# A nanobody against an archaeal gelsolin-like domain

An arginine sits in a loop of the target, between a helix and a strand, and the starting nanobody meets it with an aspartate, an isoleucine and aromatic rings. The target is a gelsolin-like domain-containing protein from a Candidatus Helarchaeota archaeon.

Target sequence: MSEPKIYHVIKGKLVEIKSAIFANGDSYVVEDPNRKILWIWIGSKSTVDEKFAAAEITQSELIKEHREFEIKSIEEGNEPNEFLDLFGESIKFVEGDVHSLLKHRENK

Starting nanobody: QVKLEESGGGLVQAGGSLRLSCAASGSISSIASMGWFRQAPGKEREFVADIILGDGSTYYADSVKGRFTIYRDNYKNTVYLQMNSLKPEDTAVYYCNAFSLEDVRSYWGQGTQVTVSS

Folding the sequences together gives this model.
């Protein structure tokens, strides 16, 4: 089984990261080689420009090496089960961006 | 929203030819690529061909190279799949696909049946 690769979209560039920690201010791209999907995860506080940049860099850099892959986008909070299954319990959703302190939801 | 409308499918004898068309409408200004997938009964959907609209580059699945040609007409946002030397194993529902940068999603057509008889 191929492991998924995770990229953080930073200033229109892809930066590979090892941990599935997705900040709501940013966008991320995940290679799913078993399903042949490039997932674009879009944080709920991402700007329109950041969404566009994530789509553009995925199309221009990743799809050219994965032409048979389908690109699917995910809005935060609407993650399909097949996306969540890539990471199991290791996936985390946080507020802010990766440069901010990680924040916990206080809903207990 | 983008709407894709396929046409041109049908029944053809092995060795014959068909041309599929896919017209995009709606919010079409940011479509980055268009292409074709196909699905035969009992099989997973598979990639056939695509074209990147910005630079015109094309890519084909190995199973169709040399027989199928994807191209765009002068009216942009319409792509064609010329299918030559058709074989019974090309029998499938063919789906048009388009990726929109602005909407950050793929759109799919309804599919058009291609049946190749031996």
């Amino acid at each position: 089984m191929s492991e998924p690769k995770i990229y953080h979209v930073i200033k229109g560039k892809l930066v590979e990261i090892k941990s599935a920690i997705f900040a709501n201010g940013d966008s991320y791209v995940v290679e799913d080689p078993n399903r042949k999907i490039l997932w674009i995860w879009i944080g709920s506080k991402s700007t329109v420009d950041e969404k566009f940049a994530a789509a553009e860099i995925t199309q221009s850099e990743l799809i050219k090496e994965h032409r048979e892959f389908e690109i699917k986008s995910i809005e935060e909070g609407n993650e399909p089960n097949e996306f969540l299954d890539l990471f199991g319990e290791s996936i985390k959703f946080v507020e802010g961006d990766v440069h901010s302190l990680l924040k916990h939801r206080e809903n207990k | 929203q983008v709407k894709l409308e396929e046409s041109g499918g049908g029944l053809v004898q092995a060795g014959g030819s068909l041309r599929l068309s896919c017209a995009a409408s709606g919010s079409i200004s940011s479509i980055a690529s268009m292409g074709w997938f196909r699905q035969a009964p009992g099989k997973e959907r598979e990639f056939v061909a695509d074209i990147i609209l910005g630079d015109g580059s094309t890519y084909y699945a190995d199973s169709v190279k040399g027989r199928f040609t994807i191209y765009r007409d002068n009216y942009k946002n319409t792509v064609y799949l010329q299918m030559n030397s058709l074989k019974p194993e090309d029998t499938a529902v063919y789906y048009c696909n388009a990726f929109s940068l602005e909407d950050v999603r793929s759109y799919w057509g309804q599919g058009t049946q291609v049946t190749v008889s031996s």

That arginine is Arg67. Residues are numbered sequentially along each chain, not by an antibody scheme. Every structure and outcome here is a computed prediction, untested by experiment. Each design makes one change to the best design so far.

## CDR2 beside the target's Lys64 and Arg67

S57L, in the nanobody's CDR2, is expected to hurt. Ser57 only grazes the target's Arg67, and with leucine the complex can no longer be modelled reliably. A greasy side chain may be a poor neighbour for the arginine's charged tip.

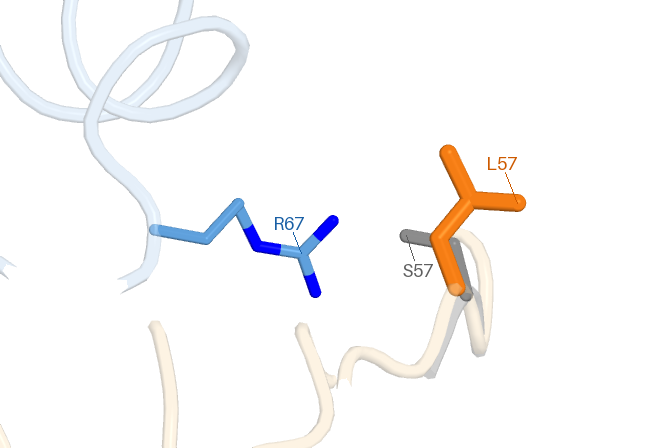
S57L beside the target's Arg67, with the old side chain in gray, the new one in orange and the target in blue. Dashes in these pictures mark polar contacts in a single prediction; the description keeps to bonds found in a majority of the models.

S57Y is expected to hurt badly. Serine's light touch on the target's Arg67 again gives way to an uncertain placement of the nanobody. Tyrosine keeps a hydroxyl but adds a large ring, so bulk is a plausible problem. Ser57 stays.

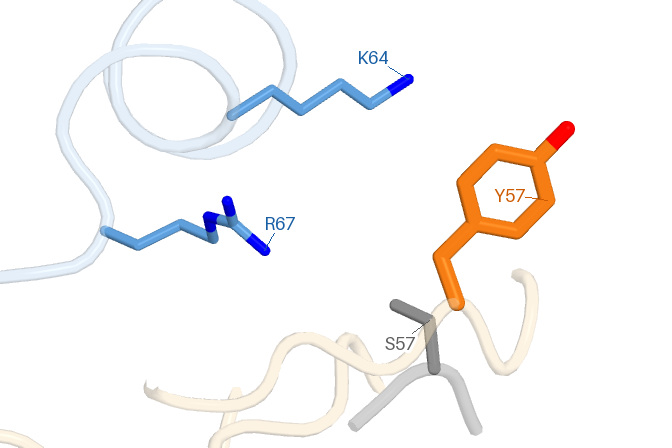
S57Y with the target's Lys64 and Arg67.

D55S, in the same loop, is expected to hurt a great deal. Asp55 forms a salt bridge with the target's Lys64, and the serine design has no dependable modelled arrangement. Neutral serine cannot supply that charge pairing, which likely explains the loss, and the aspartate is kept.

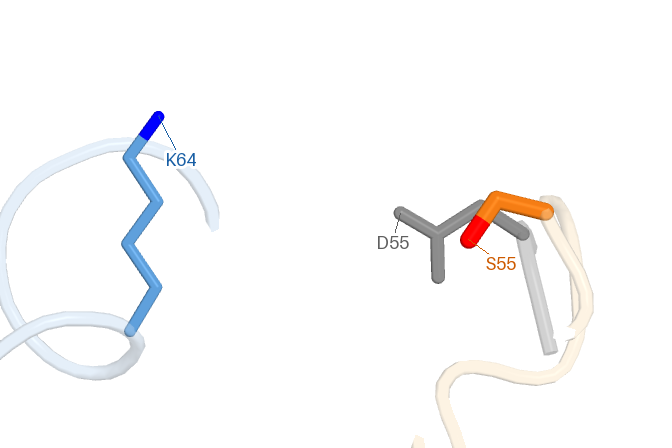
D55S next to the target's Lys64.

## CDR3 between helix and strands

With V104Q, in CDR3, the change is expected to hurt severely. Val104 nestles against the target's Ile40, Ile42, Lys51 and Ala55, while its backbone hydrogen bonds to the target's Ser73. The glutamine design cannot be placed with confidence. A longer, polar side chain probably fits poorly in this largely nonpolar spot.

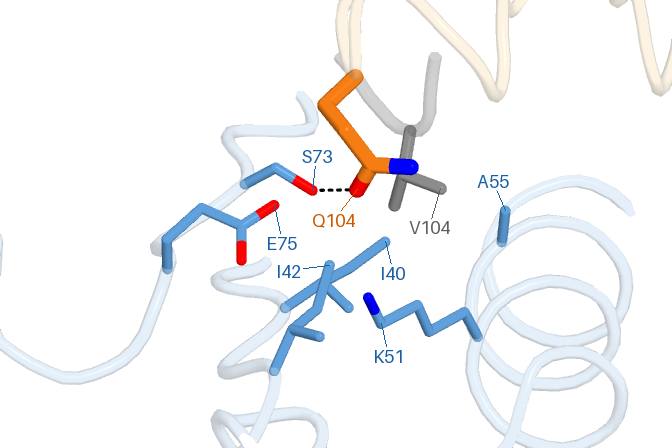
V104Q among the target's Ile40, Ile42, Lys51, Ala55, Ser73 and Glu75.

F99V is expected to hurt considerably. The ring of Phe99 lies against Ala55 on the target's helix and Ile71 on its strand, whereas valine yields no trustworthy complex. Valine is also hydrophobic but may be too short to span that gap. The starting nanobody remains the best design so far.

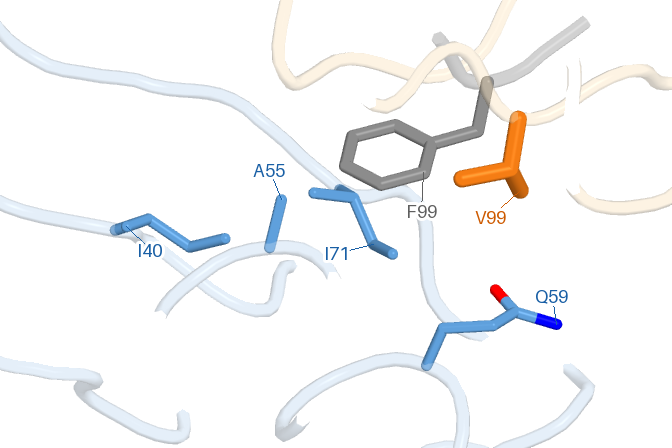
F99V with the target's Ile40, Ala55, Gln59 and Ile71.

## CDR2 at the end of the helix

I52L is expected to help, and it is carried forward. Ile52 rests against the target's Lys64 and Arg67; leucine keeps those contacts and also reaches Ile63. The side chains are isomers, but leucine branches one carbon farther from the backbone, which seems to put its bulk nearer the helix.

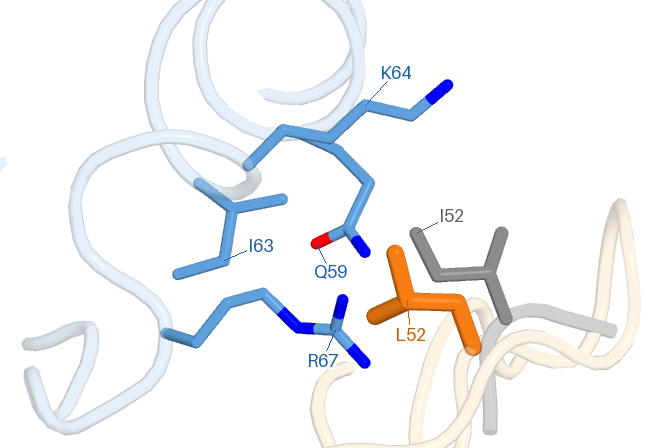
I52L with the target's Gln59, Ile63, Lys64 and Arg67.

L52V, made on that new design, is expected to hurt sharply. Leucine's contacts with the target's Ile63, Lys64 and Arg67 give way to a model too uncertain to read. Valine branches early like isoleucine and is shorter still, so the order of the three suggests that reach and shape matter here. Leu52 stays.

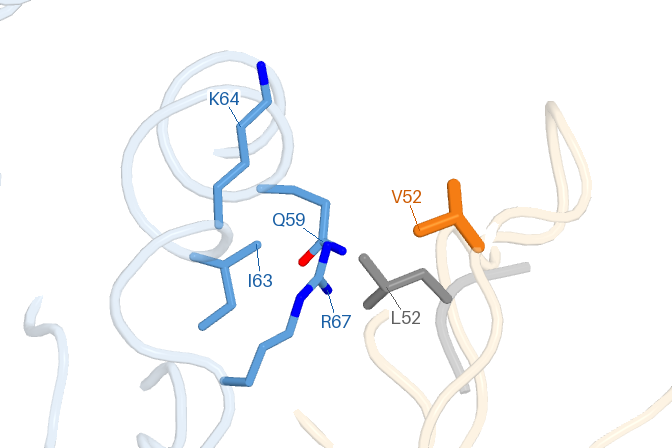
L52V facing the target's Gln59, Ile63, Lys64 and Arg67.

## CDR3 along the helix

F99A is expected to hurt greatly. Only a methyl group remains where the ring meets the target's Ala55 and Ile71, and no reliable complex emerges. Together with the valine result, this suggests the position needs a large side chain, though neither design shows whether it must be aromatic.

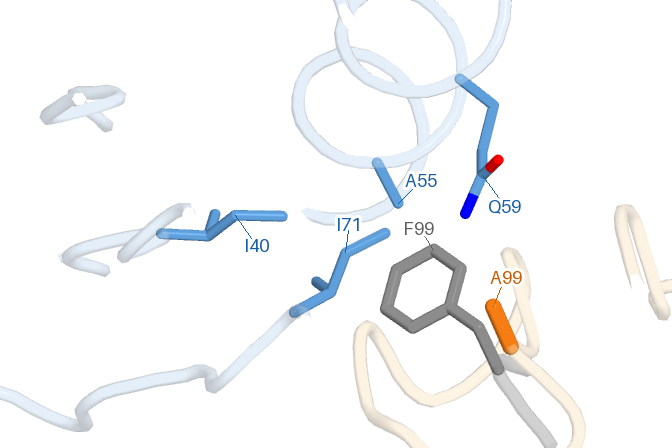
F99A near the target's Ile40, Ala55, Gln59 and Ile71.

Farther along CDR3, L101H is expected to hurt badly. In the best design so far, Leu101 lies across Phe52, Ala55, Glu56 and Gln59 of the target's helix. With histidine, the nanobody's position is unresolved. A flat, polar ring may be a poor substitute for leucine against phenylalanine and alanine. Phe99 and Leu101 both remain.

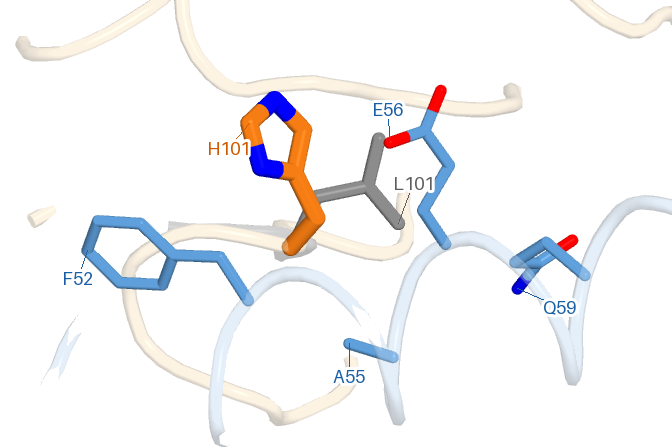
L101H over the target's Phe52, Ala55, Glu56 and Gln59.

## CDR2 and the arginine loop

S57D is expected to help, and it joins Leu52 in the best design so far. In the Leu52 model, Ser57 hydrogen bonds to the target's Arg67 through both its backbone and its side chain. Aspartate keeps the backbone bond and turns the side-chain contact into a salt bridge, alongside the one from the nanobody's Asp50. A compact, negative group appears to suit the arginine in a way that bulky, uncharged leucine and tyrosine do not.

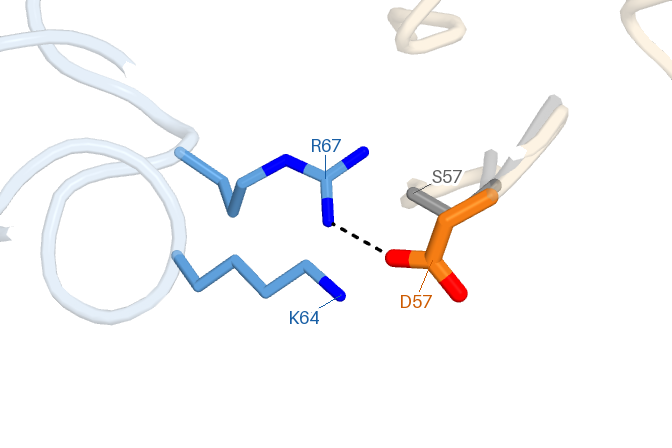
S57D beside the target's Lys64 and Arg67.

## CDR3 and CDR1 around the target's Gln59

L101Q is expected to hurt a great deal and is not kept. Glutamine still touches the target's Phe52, Ala55 and Gln59 but loses leucine's contact with Glu56, while the nanobody's Phe99 gains one with Gln59. Such modest shifts hardly explain the size of the effect. The cost may come from pressing a polar amide onto a nonpolar patch.

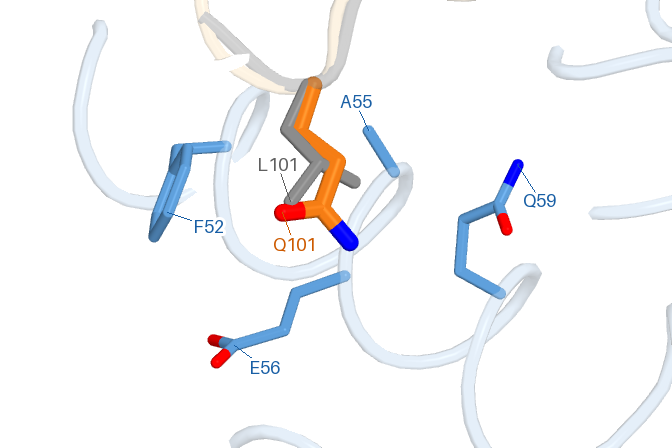
L101Q against the target's Phe52, Ala55, Glu56 and Gln59.

S33R, in CDR1, is expected to help greatly, and it is carried forward. Ser33 just brushes the target's Gln59. Arginine extends along the target's Ile63 and hydrogen bonds to the backbone of Arg67 and Phe69. Nearby, the nanobody's Ala32 gains a backbone hydrogen bond to the target's Gln59, and its Phe99 now reaches the target's Ile40.

A positive charge might seem out of place so near the target's own arginine. However, backbone carbonyl oxygens accept hydrogen bonds whatever side chain their residue carries. Arg33 probably benefits from pairing a long carbon stem, suited to isoleucine, with a tip that donates those bonds.

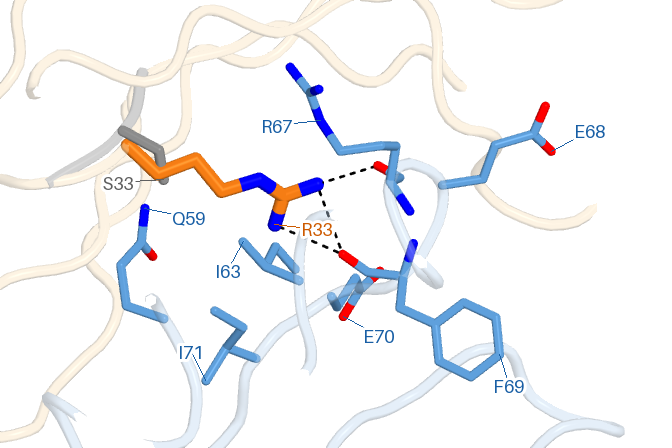
S33R with the target's Gln59, Ile63 and the stretch from Arg67 to Ile71.

## CDR3 from strand to helix

R105Y, in CDR3, is expected to make little difference. Arginine and tyrosine alike only skim the target's Ser73, so trading a charge for a ring seems to matter little here. Arg105 is retained.

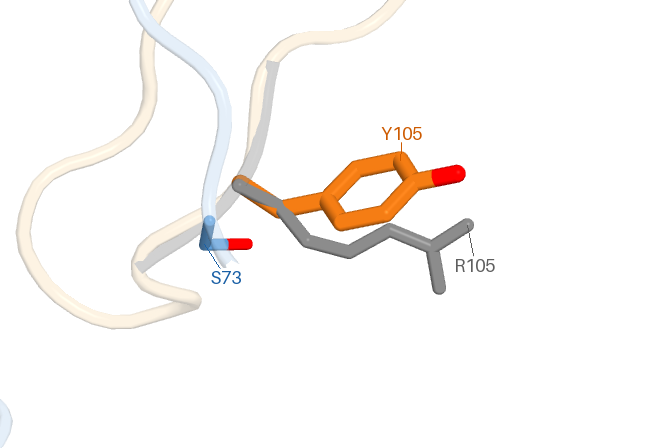
R105Y next to the target's Ser73.

L101H, now made with Arg33 and Asp57 in place, is expected to hurt severely. In this background leucine covers the target's Phe52, Ala55 and Gln59. Histidine touches only Ala55, and the nanobody's neighbouring Glu102 also loses contact with Phe52. All the polar replacements tried thus point to a preference for a hydrophobic side chain, and leucine stays.

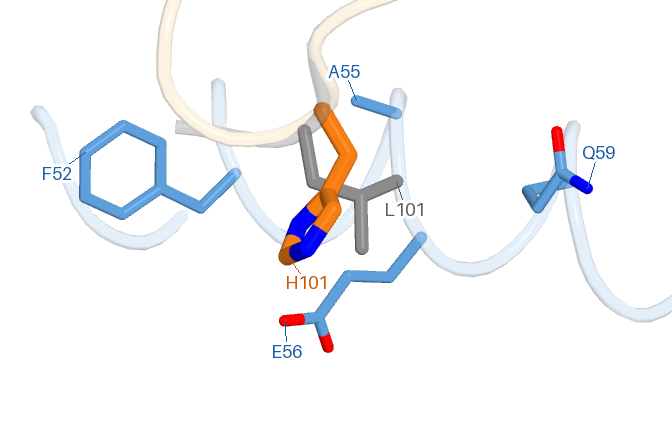
L101H with the target's Phe52, Ala55, Glu56 and Gln59.

## CDR1 between helix and loop

R33W is expected to hurt badly. Tryptophan leans on the target's Ile71 but gives up arginine's contact with Ile63 and its hydrogen bonds to the loop backbone. Elsewhere in the nanobody, Ala32 loses its bond to the target's Gln59, Leu52 parts from Ile63, and Phe99 from Ile40. The rigid ring may hold the surrounding loops slightly out of position, so size alone is unlikely to explain arginine's benefit. Arg33 is kept.

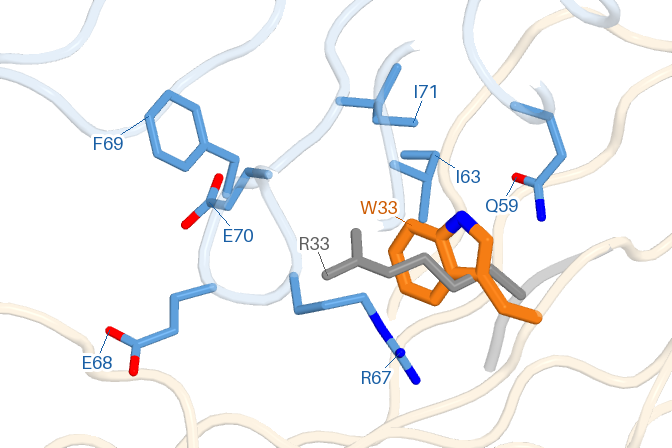
R33W with the target's Gln59, Ile63 and the stretch from Arg67 to Ile71.

## Beside the target's Arg67 and Phe52

T58E, in CDR2, is expected neither to help nor to hurt appreciably, and it is not adopted. Glutamate, like threonine, makes only glancing contact with the target's Arg67 and forms no salt bridge. Compared with S57D next door, this suggests that a negative charge pays off only where it can engage the arginine directly.

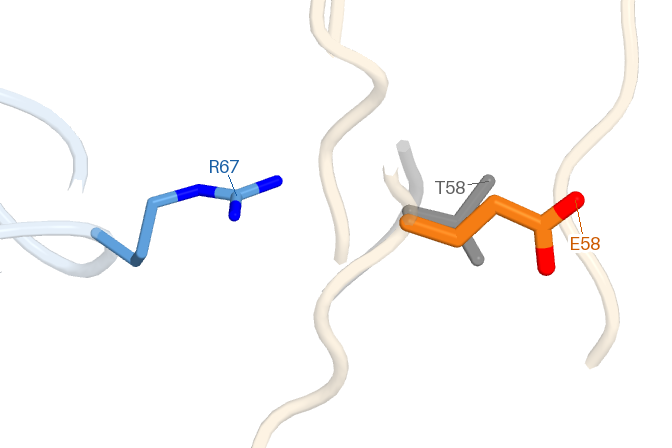
T58E near the target's Arg67.

E102R, in CDR3, is expected to leave things about the same. Either side chain rests on the target's Phe52, and the nanobody's Leu101 regains contact with the target's Glu56 to no clear benefit. Since reversing the charge matters so little, the contact may rely on the carbon stem that both residues have. Glu102 stays.

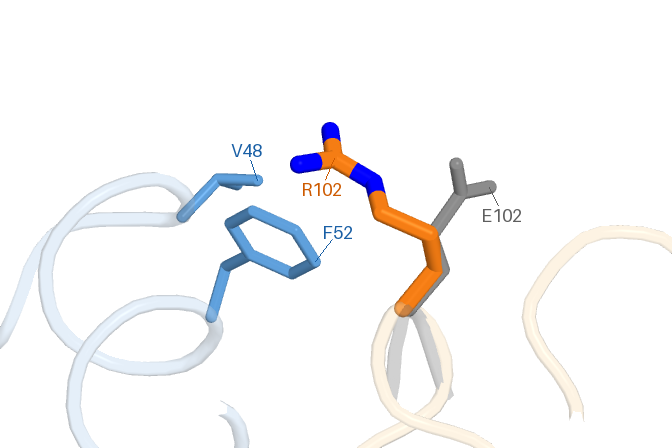
E102R with the target's Val48 and Phe52.

## The whole interface

The best design overall is S33R/I52L/S57D, whose predicted interface is far better than that of the starting nanobody and is modelled with confidence.

Final nanobody: QVKLEESGGGLVQAGGSLRLSCAASGSISSIARMGWFRQAPGKEREFVADILLGDGDTYYADSVKGRFTIYRDNYKNTVYLQMNSLKPEDTAVYYCNAFSLEDVRSYWGQGTQVTVSS

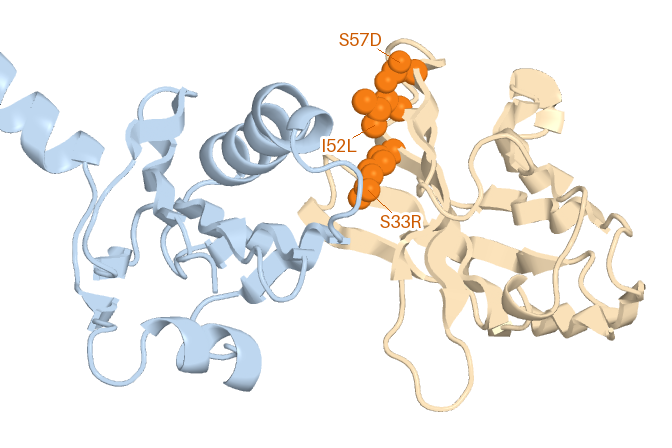
The final complex, with the target in pale blue, the nanobody in pale orange and the side chains changed by S33R/I52L/S57D as orange spheres.

Around the target's Lys64 and Arg67, the predictions favor acidic side chains that make direct salt bridges: the nanobody's Asp55 for the lysine and Asp57 for the arginine, joined by Asp50, which no design varies. They favor arginine at nanobody position 33, where it reaches the loop's backbone, and leucine at 52, where it reaches the target's Ile63.

Around the target's Ala55, they favor well-fitted hydrophobic side chains in CDR3: a large one like Phe99, along with Leu101 and the compact Val104. Hydrogen bonds from the nanobody's Val104 and Ser106 to the target's strand add to the modelled interface, as do framework contacts with its Arg67, Glu68 and Glu70, though their separate contributions are untested.

Nanobody positions 58, 102 and 105 each tolerate the one replacement tried. The predictions argue against bulky uncharged residues at 57, removing the charge at 55, shrinking 52 or 99, placing tryptophan at 33, and putting polar side chains at 101 or 104.